# Nanobody mutations against an Activator of Hsp90 ATPase homologue

The target is the Activator of Hsp90 ATPase homologue 1/2-like C-terminal domain-containing protein from Flavobacteriales.

Target sequence: MKTRNLIQELYFNVDPYVFYTALLTKKEHELFTGSEANISDALNTEFSAYSNYIKGRNVLLDPGKLIVQEWRAVEEHWPDYHYSTVQFKLKKLDNGTHLTFIHKGIPELYFESISNGWNDYYWEPLKKYFNRLAAQ

Starting nanobody, numbered sequentially along the chain: QVQLQESGGGLVQAGGSLRLSCAASGSIVSSYRMGWYRQAPGKLRELVAAIFSSGSTVYADSVKGRFTISRDNAKNTVYLQMNSLKAEDTAVYYCNARLQLGFRAIDYWGQGTQVTVSS

Predicted starting complex, target first:
Amino acid sequence: MKTRNLIQELYFNVDPYVFYTALLTKKEHELFTGSEANISDALNTEFSAYSNYIKGRNVLLDPGKLIVQEWRAVEEHWPDYHYSTVQFKLKKLDNGTHLTFIHKGIPELYFESISNGWNDYYWEPLKKYFNRLAAQ
Amino acid sequence: QVQLQESGGGLVQAGGSLRLSCAASGSIVSSYRMGWYRQAPGKLRELVAAIFSSGSTVYADSVKGRFTISRDNAKNTVYLQMNSLKAEDTAVYYCNARLQLGFRAIDYWGQGTQVTVSS
Repeated sequence: MKTRNLIQELYFNVDPYVFYTALLTKKEHELFTGSEANISDALNTEFSAYSNYIKGRNVLLDPGKLIVQEWRAVEEHWPDYHYSTVQFKLKKLDNGTHLTFIHKGIPELYFESISNGWNDYYWEPLKKYFNRLAAQ
Repeated sequence: QVQLQESGGGLVQAGGSLRLSCAASGSIVSSYRMGWYRQAPGKLRELVAAIFSSGSTVYADSVKGRFTISRDNAKNTVYLQMNSLKAEDTAVYYCNARLQLGFRAIDYWGQGTQVTVSS
């Protein structure tokens, strides 16, 4: 199966620990996505997001610095044996977070939809969520 | 062809309570994400509360501890119990049903019911 890799650089106007916690806290994840998630900050724990459309496992966690996950979408032509890998590398920059996001092993058939999906269903929702937190 | 009908809105004094109901056409309340949104004049529509098909719930910080979302699957109805109401809760309240299709979702909306909180 042919796969492709994605690398994105982003900035968020919150401390890296705030970003880290939003991704790995069930209720925060559900607030920014609007969809059910079963996720925690426990190592080697399976997770789901977007009402079981996304499934994975936390592989490596360094609070406020690094999240590494095995990751897949539930799609007809995504083989059951295949997990891609995502890395969220976080560094403090000014008063916010510089994210280096790396997604390796995306099945080529789904690359464009997954690539656009990170922006539409994670980065933009997270920015809106963090803006709401700041206004409190 | 999901149709949603809200009821229970009205005028209430600050500190009072109201219970909103949303009746759905069809047996969807147990399988769809059901939610309540609100929109005040000059503001964007915002999520107030949602109940997922699993029964898990989420609340906006502004209403946490005061509002409770619940459902009755047999009656295909979702409720919003609103206690300790404040003037800032004044808005049109909308029932929402969401069907998740991958990342995309199909949202169905009711026509809304007015809640007005007077001091």

All structures and binding outcomes here are computational predictions, and none has been measured.

## The CDR2 and CDR3 contacts

The first mutant changes the nanobody's S to Q at position 54 and F to W at position 103, and is predicted to weaken binding. In the starting design, S54 in CDR2 hydrogen-bonds to target E36, while F103 in CDR3 sits among target Y50, Y53, I54, W71, G117 and Y121. Either larger side chain may fit poorly, but no reliable complex emerges to show this.

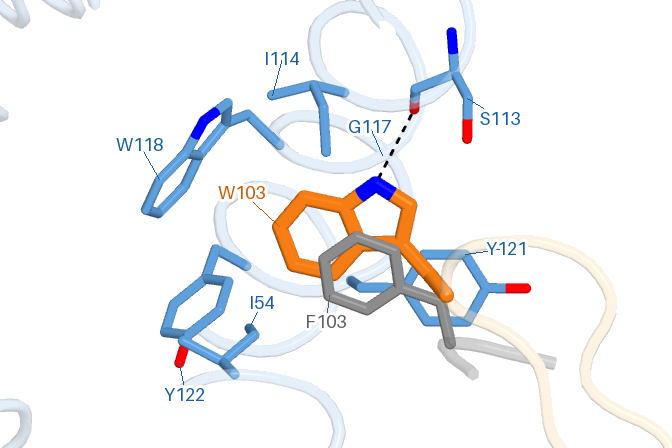
F to W at position 103, with the old side chain gray, the new one orange, and target residues including I54, W118 and Y121 blue. Throughout, dashed lines are the polar contacts of just the one model drawn; the text counts only contacts that most of the models share.

Combining Q to T at position 100 with F to Y at position 103 is also predicted to weaken binding. Q100 hydrogen-bonds to target S35 and rests against Y50 and S51. The new arrangement is uncertain, but threonine may fall short of these partners, and tyrosine brings a hydroxyl to a largely nonpolar site.

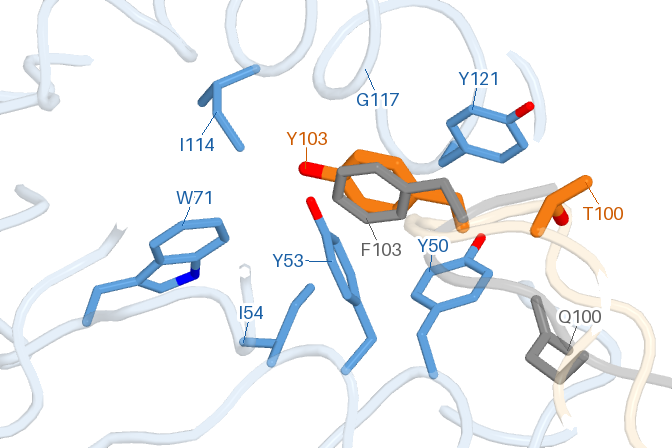
Q to T at position 100 and F to Y at position 103, with target Y50, Y53 and W71.

Weaker binding is predicted for S to A at position 54, V to D at position 58 and R to W at position 104, which leave the pose unresolved. Alanine lacks the hydroxyl that bonds to target E36, and aspartate puts negative charge where valine meets target E30 and L31. The original R104 only grazes target Y121.

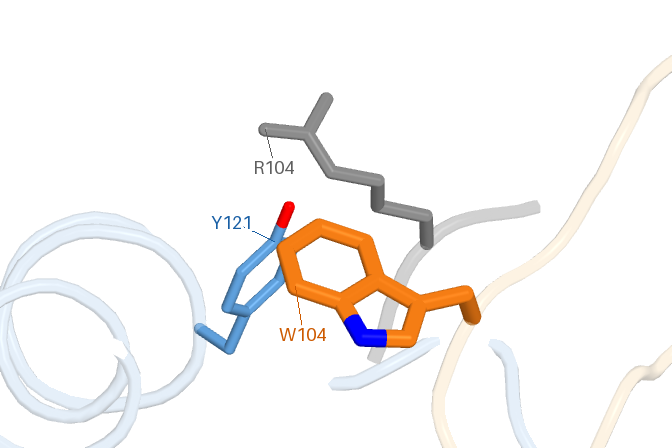
R to W at position 104, overlaid on the earlier pose beside target Y121.

V to H at position 58 with F to Q at position 103 is predicted to weaken binding. Both loops trade a hydrophobic contact residue for a polar one, plausibly costing packing against target L31 and the aromatic cluster around Y53, although the new contacts cannot be assigned.

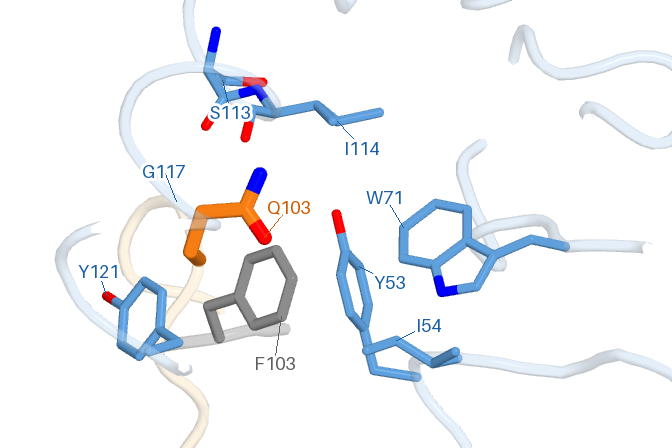
F to Q at position 103, with target Y53, W71 and Y121.

Mutating Y to K at position 59, G to P at position 102 and R to Y at position 104 is predicted to weaken binding. The original residues merely brush the target, and the mutant cannot be placed reliably, so contacts explain little. Proline might restrict the shape of CDR3.

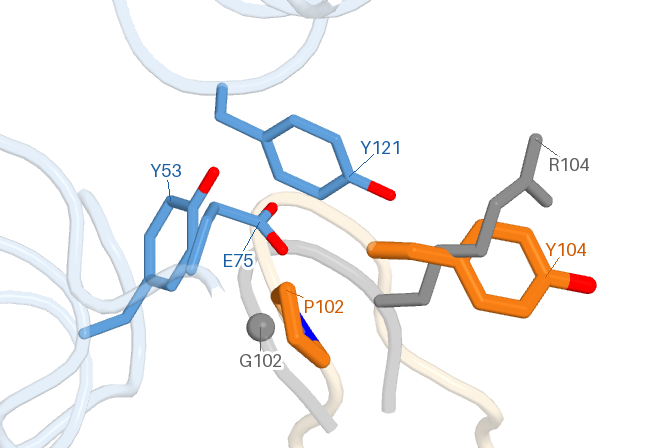
G to P at position 102 and R to Y at position 104, with target Y53, E75 and Y121.

Within CDR2, F to G at position 52, S to N at position 56 and T to N at position 57 are together predicted to weaken binding. Glycine removes the ring lying across target E30, S35 and E36. Whether the hydrogen bonds from S56 and the T57 backbone to target K27 survive is unclear.

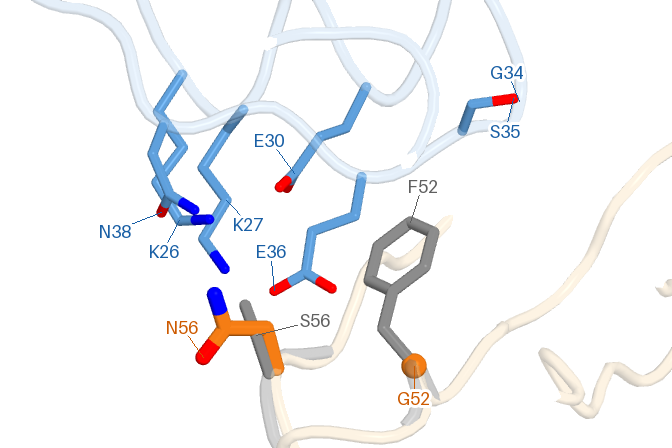
F to G at position 52 and S to N at position 56, overlaid on the earlier pose with target K27, E30 and E36.

The mutant with Y to T at position 59, G to L at position 102 and F to L at position 103 is predicted to weaken binding. Of the residues replaced, only F103 makes substantial contact. Leucine keeps that position hydrophobic, yet this combination yields no dependable complex.

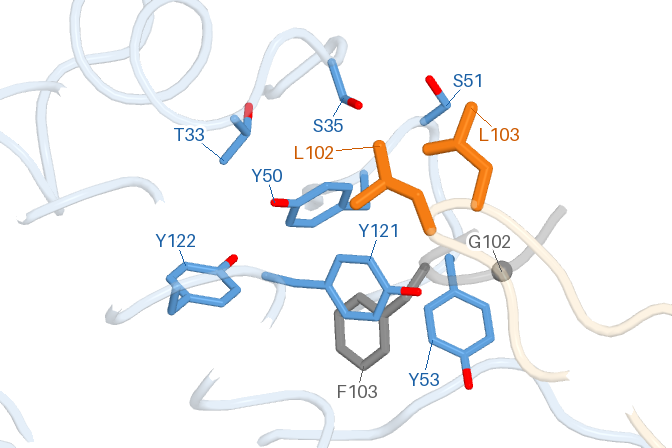
G to L at position 102 and F to L at position 103, with target Y50, Y53 and Y121.

F to K at position 52 with R to F at position 104 is likewise predicted to weaken binding. Lysine might seem suited to target E30 and E36, but no convincing pose supports a salt bridge. The flat face of F52 may matter more than a complementary charge.

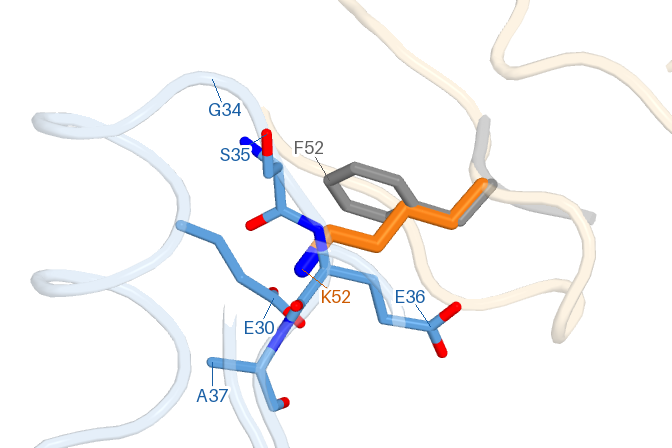
F to K at position 52, overlaid on the earlier pose with target E30, S35 and E36.

With T to K at position 57 and F to T at position 103, binding is predicted to weaken. The geometry is uncertain, but lysine adds positive charge where the backbone bonds to target K27, and threonine offers the target's aromatic cluster much less surface.

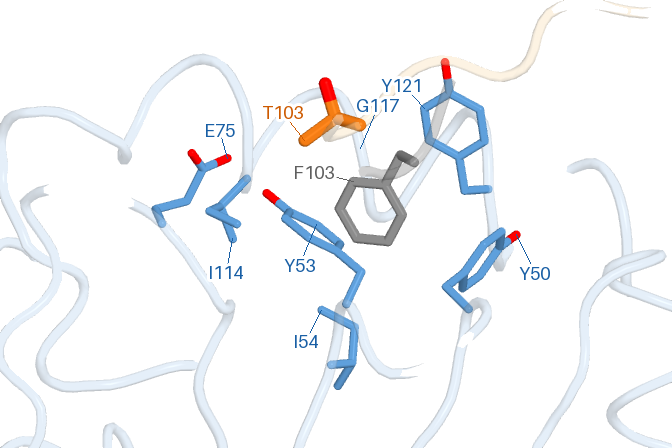
F to T at position 103, overlaid on the earlier pose with target Y50, Y53 and Y121.

## CDR1 and CDR3 around target S35 and Y121

R to E at position 33, G to S at position 102 and F to M at position 103 are predicted to strengthen binding greatly, and this mutant replaces the starting design as the running best. In CDR1, position 33 exchanges a hydrogen bond to the target G34 backbone for one to S51, despite the nearby like charge of E36. S102 hydrogen-bonds to target E75, while M103 lies against target Y53 and G117 and bonds through its backbone to Y121.

Elsewhere, nanobody E46, L47 and V58 gain contacts with target R132, L31 and K27, respectively, and Q100 loses target S35 and S51. This suggests that the whole nanobody settles differently, and no single mutation can take the credit.

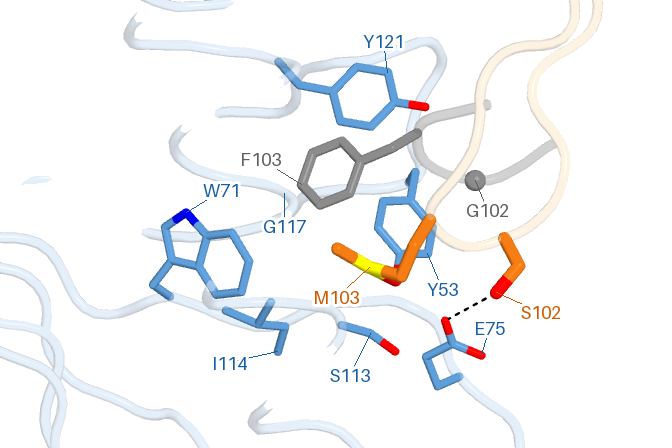
G to S at position 102 and F to M at position 103, with target Y53, E75 and Y121.

Adding R to K at position 98 and A to S at position 105 is predicted to strengthen binding by another large step, and both are carried forward. R98 hydrogen-bonds to target S35 and the T33 backbone, whereas K98 simply rests against target G34. Position 105 keeps its packing and backbone hydrogen bond with target Y121. These contacts do not readily explain the gain.

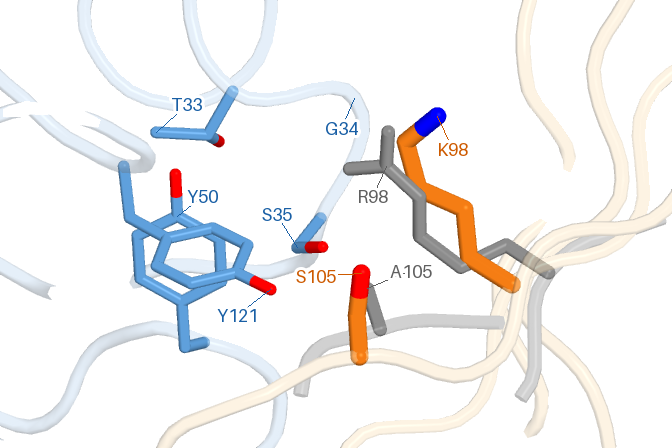
R to K at position 98 and A to S at position 105, with target G34, S35 and Y121.

Reverting S to G at position 102, M to F at position 103 and S to A at position 105 is predicted to weaken binding relative to the running best. There, M103 contacts target Y53, S113 and I114; phenylalanine gives up S113 but adds I54, G117, Y121 and Y122. However, A105 loses packing against target Y121, as does Q100 against target Y53, which may outweigh the ring's wider reach.

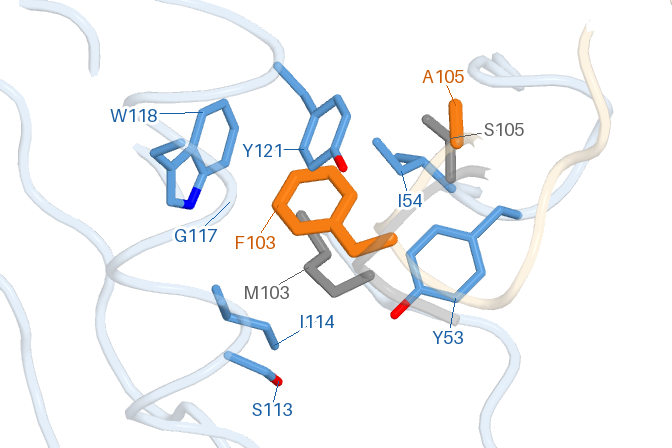
M to F at position 103 and S to A at position 105, with target Y53, I114 and Y121.

## The loops facing target E30, E36 and Y121

F to Y at position 52, S to H at position 54 and S to Y at position 105 are predicted to weaken binding sharply. With no trustworthy pose, the cause is uncertain. The CDR2 mutations may disturb the packing and hydrogen bond at target E36, or Y105 may be too rigid to fit beside target Y121.

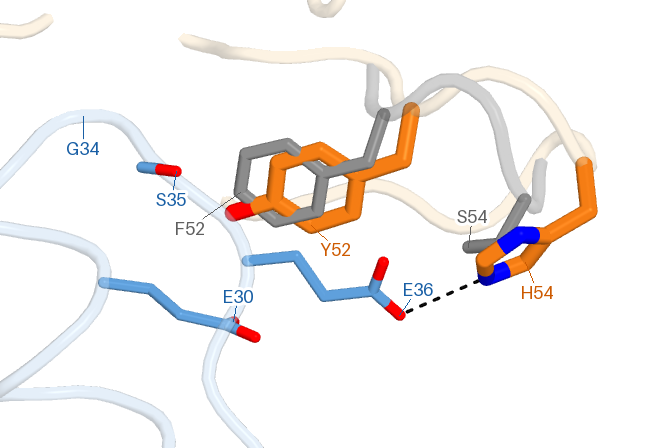
F to Y at position 52 and S to H at position 54, with target E30, S35 and E36.

Much weaker binding is predicted for E to Y at position 33 with V to R at position 58. Tyrosine removes the like-charge pairing with target E36, yet the complex becomes ill-defined. Its bulk may be unwelcome, or arginine may disrupt valine's compact fit against target K27, E30 and L31.

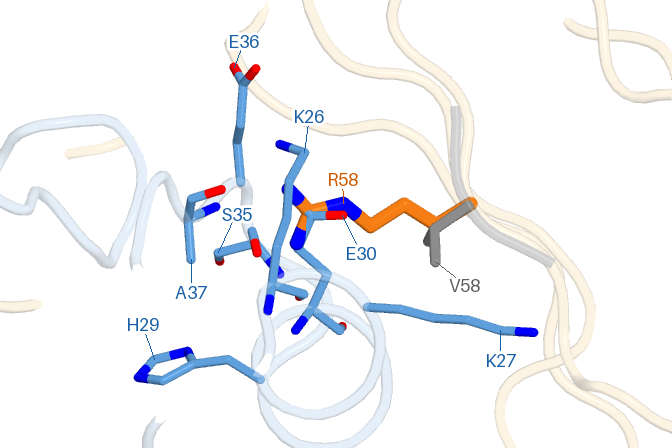
V to R at position 58, overlaid on the earlier pose with target K27, E30 and E36.

S to D at position 31 with S to M at position 105 is predicted to strengthen binding, giving a new running best. Position 31 in CDR1 makes no consistent contact before or after. M105 keeps both interactions with target Y121 and also reaches Y50, as suits a flexible, nonpolar side chain among aromatic rings. E33 gains hydrogen bonds to target S35 and the E36 backbone, while Q100 and M103 lose packing against target Y50 and Y53, respectively. Methionine is the likelier contributor, though it is not tested alone.

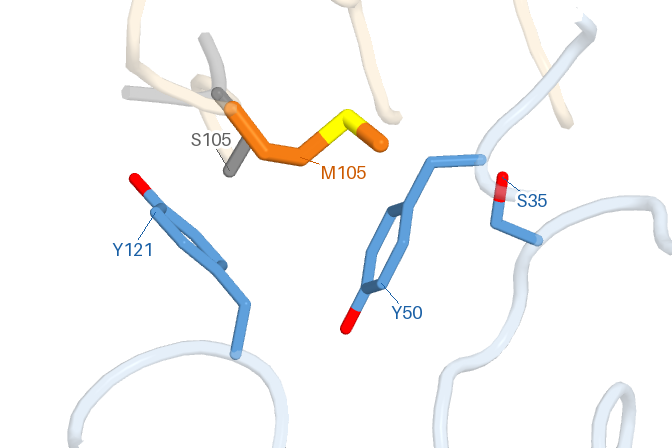
S to M at position 105, with target S35, Y50 and Y121.

F to N at position 52 with R to H at position 104 is predicted to weaken binding severely, and neither is kept. The mutant has no well-defined pose. Since R104 scarcely meets target Y121, losing the ring against target E30, S35 and E36 is the more plausible cause.

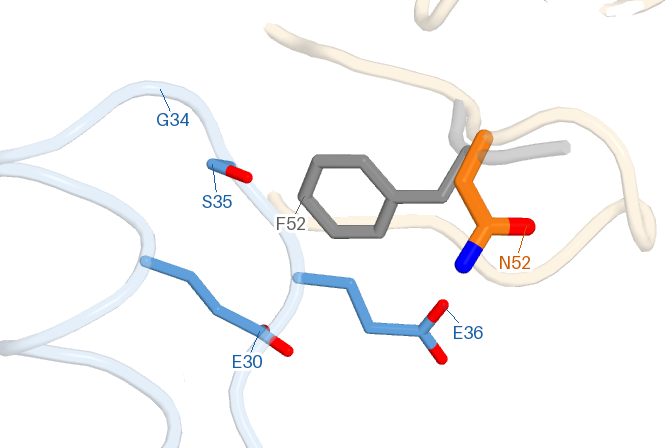
F to N at position 52, overlaid on the earlier pose with target E30, S35 and E36.

## The interface as a whole

The best design carries D31, E33, K98, S102, M103 and M105, and is predicted to bind far more strongly than the starting nanobody, through a confidently modelled interface.

Final sequence: QVQLQESGGGLVQAGGSLRLSCAASGSIVSDYEMGWYRQAPGKLRELVAAIFSSGSTVYADSVKGRFTISRDNAKNTVYLQMNSLKAEDTAVYYCNAKLQLSMRMIDYWGQGTQVTVSS

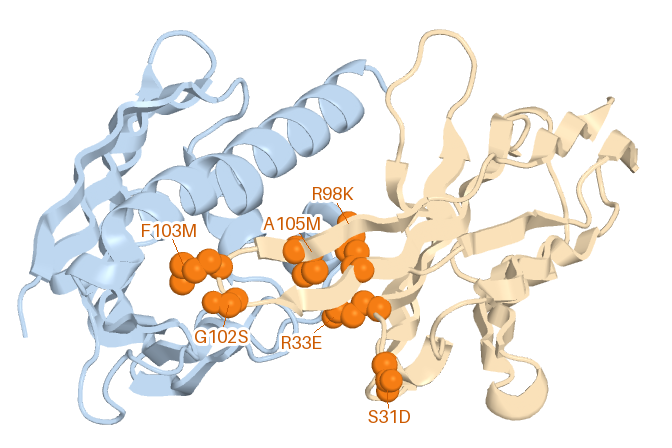
The final complex, with the target pale blue, the nanobody pale orange and the mutated side chains as orange spheres.

The predictions favor flexible hydrophobic side chains in CDR3, with M103 against target E75, Y110, S113 and I114, and M105 against target Y50 and Y121. Both also form backbone hydrogen bonds. Alongside them, the small hydroxyl side chain of S102 bonds to target E75, Q100 meets target Y53, and K98 meets target G34.

In CDR2, they favor phenylalanine at position 52, serine at 54 for target E36, and compact valine at 58 for target K27, E30 and L31. E33 supplies hydrogen bonds from CDR1. The framework contributes too, with L47 against target L31 and salt bridges from E46 and D61 to target R132 and K27.

The predictions disfavor replacing F52 or S54, putting polar or charged residues at position 58, and introducing rings at 104. Matching the target's acidic residues with positive charge in CDR2 brings no predicted benefit. Because every mutant combines mutations, these preferences for individual positions remain inferences.